Designing a nanobody against a Mesorhizobium DUF2293 protein

How does one binder cover a surface that is both oily and charged? This site on a DUF2293 domain-containing protein from Mesorhizobium mixes hydrophobic side chains with arginines, histidines and acids. Burying nonpolar surface is generally favorable, but a charge stripped of water needs a partner.

Target sequence: MKAPTNRRRAIAKALTTLLPLAPYADIEKIRADAGRAHLHNLPPSISVWLATIAHIRHVHTDYEKLLAEGYDRDSARFFVIEQTNIVLTRWRATRLLDSDEEEE

Starting nanobody: QLQLVESGGGLVQPGGSLRLSCEASGFGYGEILSGWYRQAPGKQRELVAYIISKRDITYADSVKGRFTISRDNAKNTVYLQMNSLRPEDTAIYYCAKVILGGDGEFEFYWGKGTPVTVSS

A model of the two together, with the target as the first chain:
């Protein structure tokens, strides 16, 4: 079953608000990921944010390369925070990952 | 093995306070969202609060100004401070976490729940 019409509409609105200058290919992937069933327990705007972070980390950072080189997941995630924010900034995103929020 | 264990629930009078804790074990630092949901008898599970970062916190309208979510990353623990409790806050409270795997797949985890009863 496709996601309900209201949820699909809310996802589309959240994408436009969050990522006004993201390339079409990236938006299409993020939209699909945000609509997956296992995220339906979250508000649509949060599903979009999580899908955005996941996509950028996987596709636009060194995260997978670092894992292949033997870094553990925690180190790889830490090292790509800045790379992720550079992409978000280029896309004129309305939210950034805040490294202060890691508190350690 | 990934586990979430809630604690801090119980019986409290209206106007009282409780602090719920959710201790995570087996999780790495791949967590991107922590939250609290609740389910009252006969109702759907509903979002109460979530935290992505210190500046990215959201509350359900029904709990704004009364509940505060916070986390202690050093202890892998998320808290829900519940003040000015009302009978309609009676529910089983569930901790939830969303983890991003190394292949880009989301994983959603729930605790077993901690019951909260607000009654005179």
């Amino acid at each position: 079953m496709k996601a309900p019409t209201n949820r699909r509409r809310a996802i589309a609105k959240a994408l436009t608000t969050l990522l006004p200058l993201a390339p079409y290919a990236d938006i299409e992937k993020i939209r699909a990921d945000a609509g997956r069933a296992h995220l339906h327990n979250l508000p649509p705007s949060i599903s979009v944010w999580l899908a955005t972070i996941a996509h950028i980390r996987h596709v636009h950072t060194d995260y997978e390369k670092l894992l292949a080189e033997g870094y553990d997941r925690d180190s790889a995630r830490f090292f790509v925070i800045e790379q992720t924010n550079i992409v978000l900034t280029r896309w004129r995103a309305t939210r950034l990952l805040d490294s202060d929020e890691e508190e350690e | 093995q990934l586990q979430l264990v809630e604690s801090g629930g119980g019986l409290v009078q209206p106007g009282g306070s409780l602090r719920l804790s959710c201790e995570a074990s087996g999780f790495g630092y791949g967590e991107i969202l922590s939250g609290w949901y609740r389910q009252a008898p006969g109702k759907q599970r509903e979002l109460v609060a979530y935290i992505i970062s210190k500046r990215d916190i959201t509350y359900a309208d029904s709990v704004k100004g009364r509940f505060t979510i916070s986390r202690d990353n050093a202890k892998n623990t998320v808290y829900l401070q519940m003040n000015s409790l009302r009978p309609e806050d009676t529910a089983i409270y569930y901790c939830a976490k969303v983890i991003l795997g190394g292949d880009g797949e989301f994983e959603f985890y729930w605790g077993k729940g901690t019951p909260v009863t607000v009654s005179s």

Every verdict on binding comes from a predicted interface, so structures and outcomes alike are computed, not measured. Numbering is sequential along each chain, with no antibody scheme, and residues belong to the binder unless called the target's. Each step is compared with the incumbent, the best design so far, and its swaps carry forward only if it takes over.

Step 1. What does D56F, an aromatic ring for an acid in CDR2, do? Result: Predicted affinity holds level, and the starting design stays. D56 forms a salt bridge with target R95, whereas F56 rests against target I46, W49 and R95. Elsewhere, G101 gains a backbone hydrogen bond to target R57, while E105 loses target R36 and F106 loses target A51. The gains and losses appear to cancel.

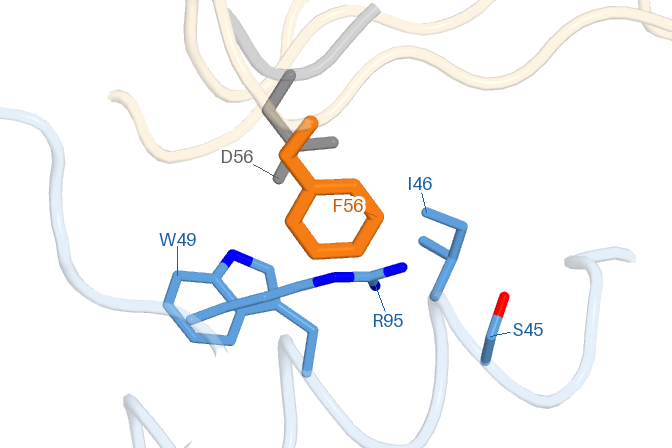
D56F beside target I46, W49 and R95, with the old side chain gray, the new one orange and target residues blue. Here and below, any dashes link polar atoms that lie close in one sampled model; the text counts only contacts that most of the models share.

Step 2. Does K54R, one base for another in CDR2, matter? Result: Predicted affinity is about the same, so K54 stays. Lysine only grazes target E101, and arginine only grazes target D100. I52 also loses contact with target W49, at no evident cost.

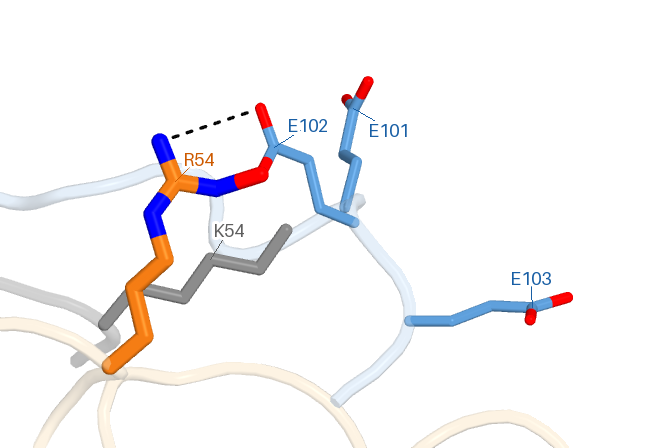
K54R with target E101, E102 and E103.

Step 3. What follows from I32L+D56I+D103P+E105K, spread over all three CDRs? Result: Predicted affinity falls, and the set is dropped. The variant cannot be placed reliably, so its contacts are unknown. In the incumbent, I32 lies against target L50, while D56 and E105 pair with target R95 and R36. Removing acids near these arginines may hurt, but no single swap can be blamed.

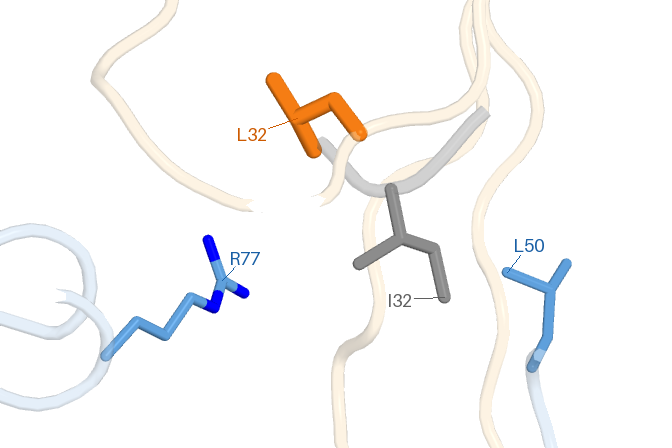
I32L with target L50 and R77.

Step 4. How does F106L, a smaller hydrophobe in CDR3, fare? Result: Predicted affinity rises, making this the incumbent. Leucine keeps the ring's contacts with target L39, L50, A51 and A54 and adds a backbone hydrogen bond to target H38, although I52 loses target W49. The smaller side chain may let the loop settle while still covering the nonpolar patch.

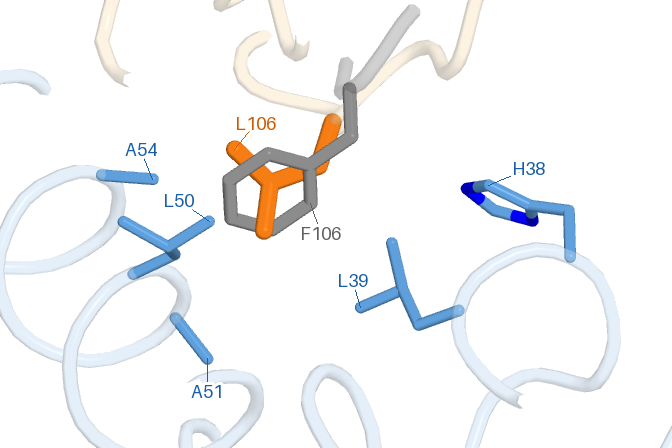
F106L among target H38, L39, L50, A51 and A54.

Step 5. What about Y29L+I52R+E105D+L106F, across the three CDRs? Result: Predicted affinity falls sharply, and the incumbent stands. No dependable model of the complex emerges. The set undoes the previous swap, shortens the acid that reaches target R36, and puts a charge where I52 skims target W49, L50 and R95. Any of these could contribute.

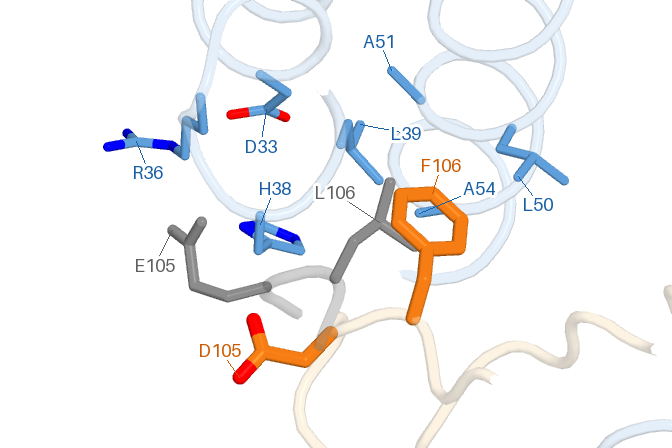
L106F and E105D with target D33, R36, H38, L39 and L50.

Step 6. Where does I32L+S53R+E105Q+L106Y lead? Result: There is a large fall in predicted affinity, and nothing is kept. With the variant's placement uncertain, only the old contacts offer clues. I32 touches target L50, S53 in CDR2 touches target D98, and E105 pairs with target R36. Glutamine cannot form that salt bridge, and tyrosine may be too bulky for the patch under L106.

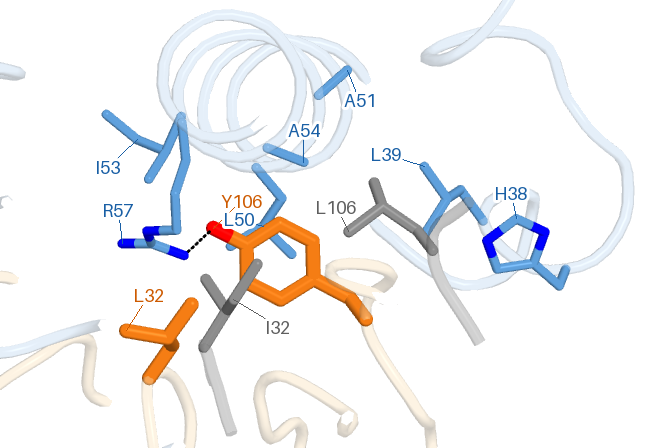
L106Y and I32L with target H38, L39, L50 and A54.

Step 7. With L106 in place, what does K54R do? Result: Predicted affinity hardly moves, and lysine remains. Its contact with target D100 gives way to glancing approaches to target D100, E102 and E103. Acids are close, but no salt bridge forms.

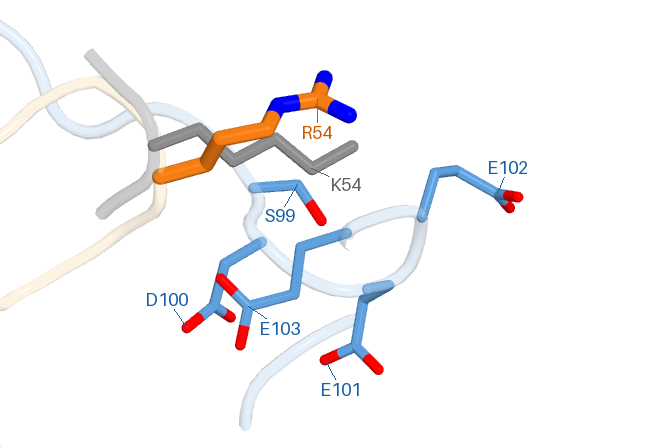
K54R beside target residues S99 through E103.

Step 8. How does Y29F+I32V+K54R+D56L, in CDR1 and CDR2, compare? Result: Predicted affinity falls steeply, so the incumbent is retained. The variant has no trustworthy docked position. Y29 has no steady contact to lose and K54R alone is neutral. That casts suspicion on trimming I32 beside target L50 and removing the D56 bridge to target R95, though neither is isolated here.

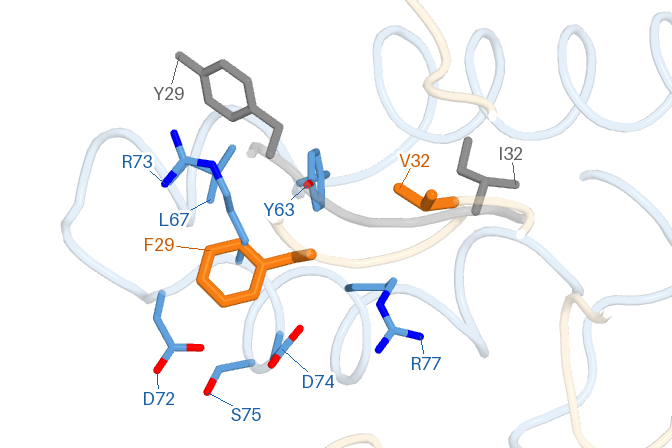
Y29F and I32V, laid onto the earlier design's pose, with target Y63, R73, D74 and R77.

Step 9. What happens when L100E puts an acid into CDR3? Result: Predicted affinity rises, and E100 is adopted. Leucine leans on target A54, R57 and Y63. Glutamate still touches target A54 and forms a salt bridge with target R57, which probably explains the gain: its carbon stem can pack while its tip answers the charge. Meanwhile V98 gains target L42, and L106 loses target A54.

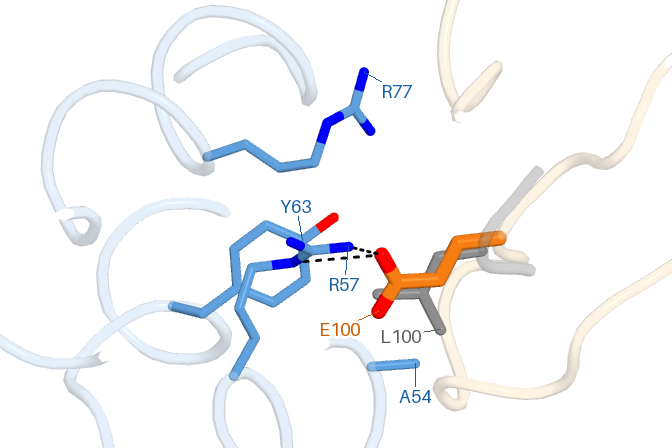
L100E with target A54, R57, Y63 and R77.

Step 10. How does K54R behave alongside E100? Result: No real change in predicted affinity follows, and the swap is set aside. Lysine has no steady partner here, and arginine merely brushes target D100 and E101.

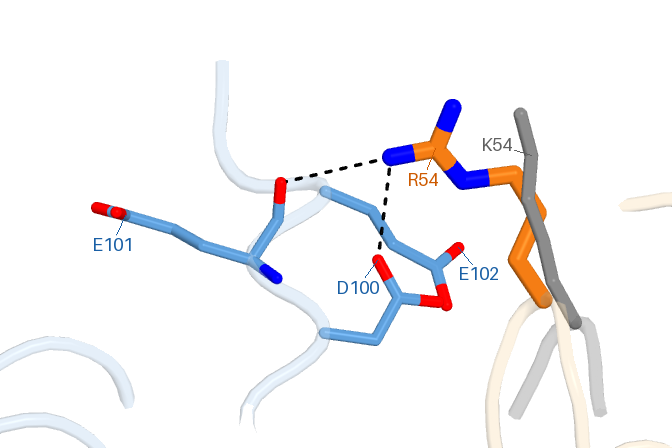
K54R with target D100, E101 and E102.

Step 11. What is the effect of Y29F, which removes a hydroxyl in CDR1? Result: Predicted affinity stays level, so Y29 remains. Both rings lie against target R73, suggesting that the hydroxyl adds little.

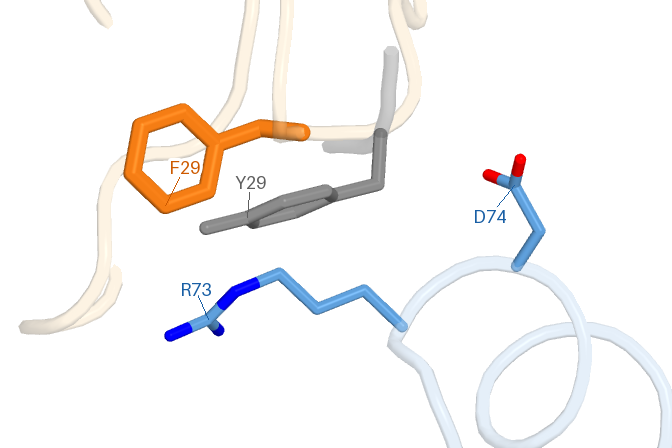
Y29F beside target R73 and D74.

Step 12. What comes of G28D+E31I+R55S+G102D, which redistributes charge over the CDRs? Result: Predicted affinity rises, and all four swaps carry forward. In CDR3, D102 forms a salt bridge with target R73, which glycine only skims. In CDR2, S55 gives up the arginine's bridge to target D98. In CDR1, D28 has no steady partner, and I31 grazes target R77 as E31 does. The new bridge is a plausible cause, but its share is unknown.

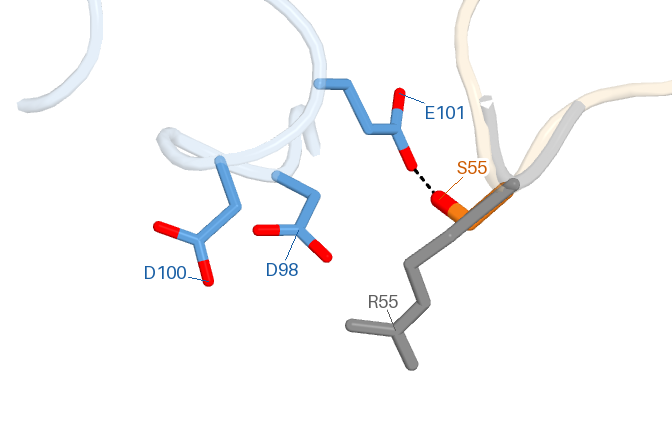
R55S with target D98, D100 and E101.

Step 13. What does G30V, adding a side chain in CDR1, change? Result: A rise in predicted affinity makes this the incumbent. Glycine scarcely reaches target R77, whereas valine sits against target R73 and R77, and D102 gains contact with target L67. Arginines have long carbon stems, and valine probably fills space beside them.

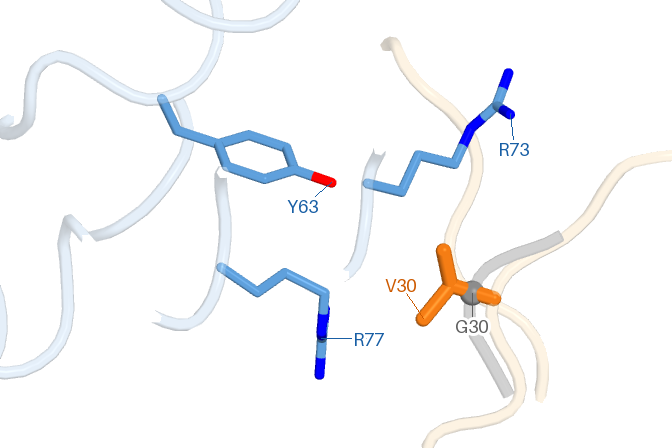
G30V with target Y63, R73 and R77.

Step 14. How does V30D+I32V+D56I+F108M, touching every CDR, turn out? Result: Predicted affinity falls, and the set is discarded. D30 gains a salt bridge to target R77, and V32 still touches target L50. However, I56 trades the bridge to target R95 for contact with target E101, and M108 keeps target N41 and L42 but loses target H38. Although S53 gains target E101, the binder's D28, I52 and S55 lose their links to target R73, L50 and D98 respectively. The scattered losses seem to outweigh the new bridge.

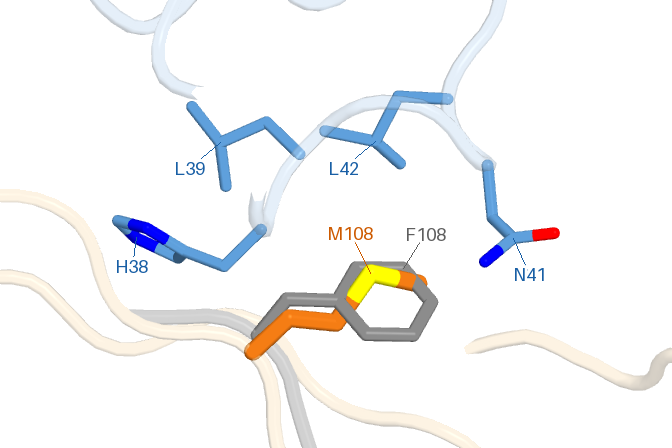
F108M with target H38, L39, N41 and L42.

Step 15. What does I52Y, a larger side chain in CDR2, bring? Result: Predicted affinity is essentially unchanged, and I52 stays. Tyrosine keeps target I46 and L50 and adds packing and hydrogen bonds with target W49 and E101. Other residues gain contacts too, but S55 loses its hydrogen bond to target D98 and L106 loses target L39. Extra contacts need not yield a net gain.

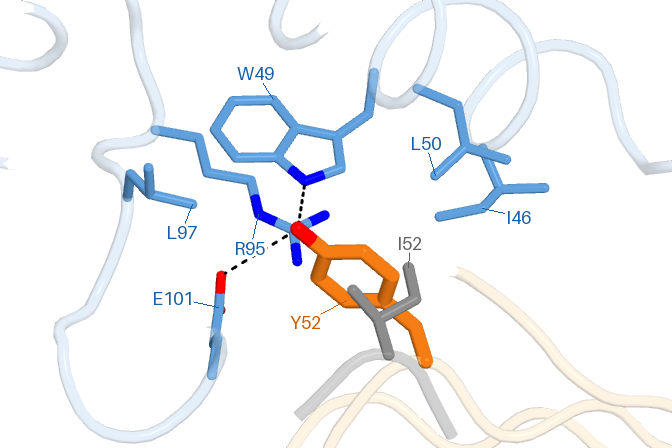
I52Y among target I46, W49, L50 and E101.

Step 16. What if F108Q replaces a CDR3 ring with an amide? Result: Predicted affinity falls, leaving F108 in place. The ring covers target H38, N41 and L42, while glutamine offers only a hydrogen bond to target N41. Elsewhere N73 gains a hydrogen bond to the backbone of target E103, but I52 loses target L50 and E105 nears the like-charged target D33. Lost ring packing is the likeliest cost.

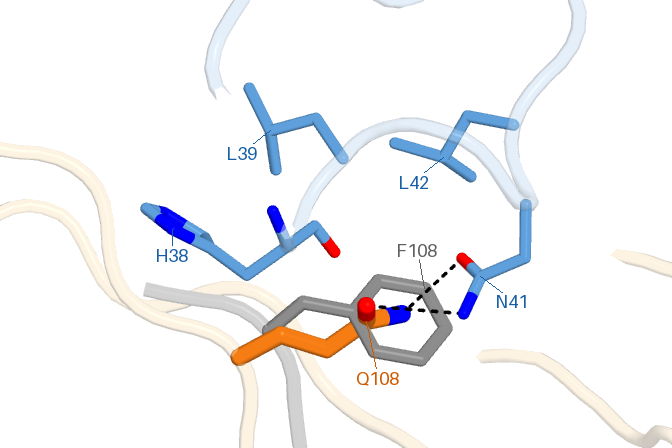
F108Q with target H38, L39, N41 and L42.

Step 17. What does D56F+T58G+G101D+E107Y, in CDR2 and CDR3, do? Result: Predicted affinity rises, and the set joins the incumbent. F56 exchanges the salt bridge to target R95 for packing against target I46, W49 and R95, and Y29 gains target R73. Before and after, position 58 has no steady contact, while positions 101 and 107 only graze target H58 and H38. D56F alone is neutral in step 1, so the contacts do not settle why this combination helps.

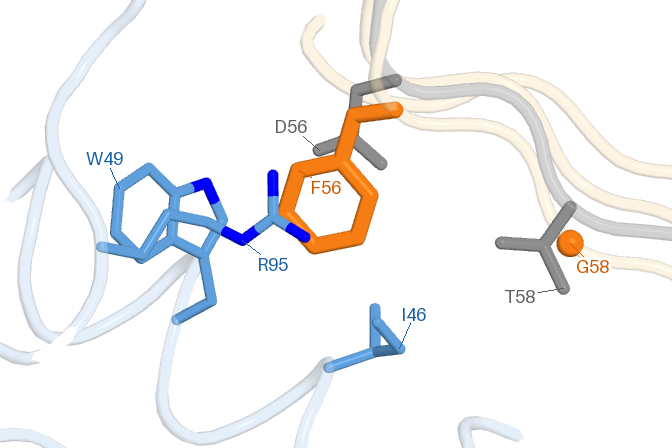
D56F and T58G with target I46, W49 and R95.

The best design overall combines the swaps from steps 4, 9, 12, 13 and 17, and its predicted affinity is far above that of the start, with a confidently modelled interface.

Final nanobody: QLQLVESGGGLVQPGGSLRLSCEASGFDYVIILSGWYRQAPGKQRELVAYIISKSFIGYADSVKGRFTISRDNAKNTVYLQMNSLRPEDTAIYYCAKVIEDDDGELYFYWGKGTPVTVSS

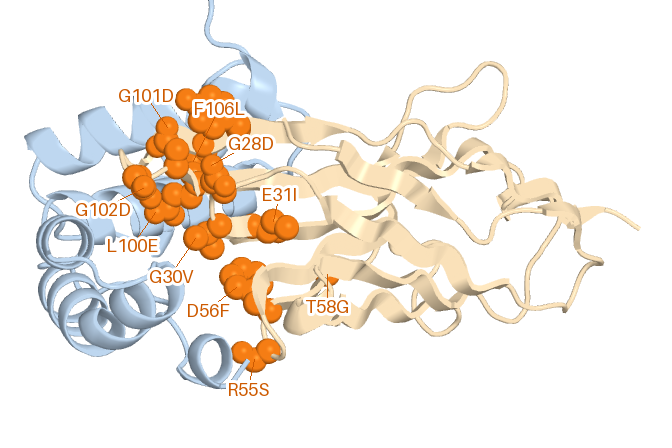
The whole final complex, with the target pale blue, the binder pale orange and side chains that differ from the start as orange spheres.

What does this target want from a binder? The predictions favor a nonpolar center, with I32, L33, I52, V98 and L106 gathered on target L50, and Y50 and F56 on target I46. Single swaps favor leucine over phenylalanine at 106, phenylalanine over glutamine at 108, and valine over glycine at 30. Framework Y37, L47 and W110 add contacts around target N41 and P43.

Around that center, the predictions favor acids that reach the target's arginines. E100, which ends up paired with target R57 and R77, has the clearest support, while D102 pairs with target R73 and E105 with target R36. S53, S55, R71 and N73 supply polar partners for the target's acidic tail.

K54R, Y29F and I52Y bring no predicted benefit, and a polar amide at 108 is best avoided. Every set that alters I32 or E105, or puts leucine or isoleucine at 56, lowers predicted affinity, so those changes deserve caution, although none is tested alone.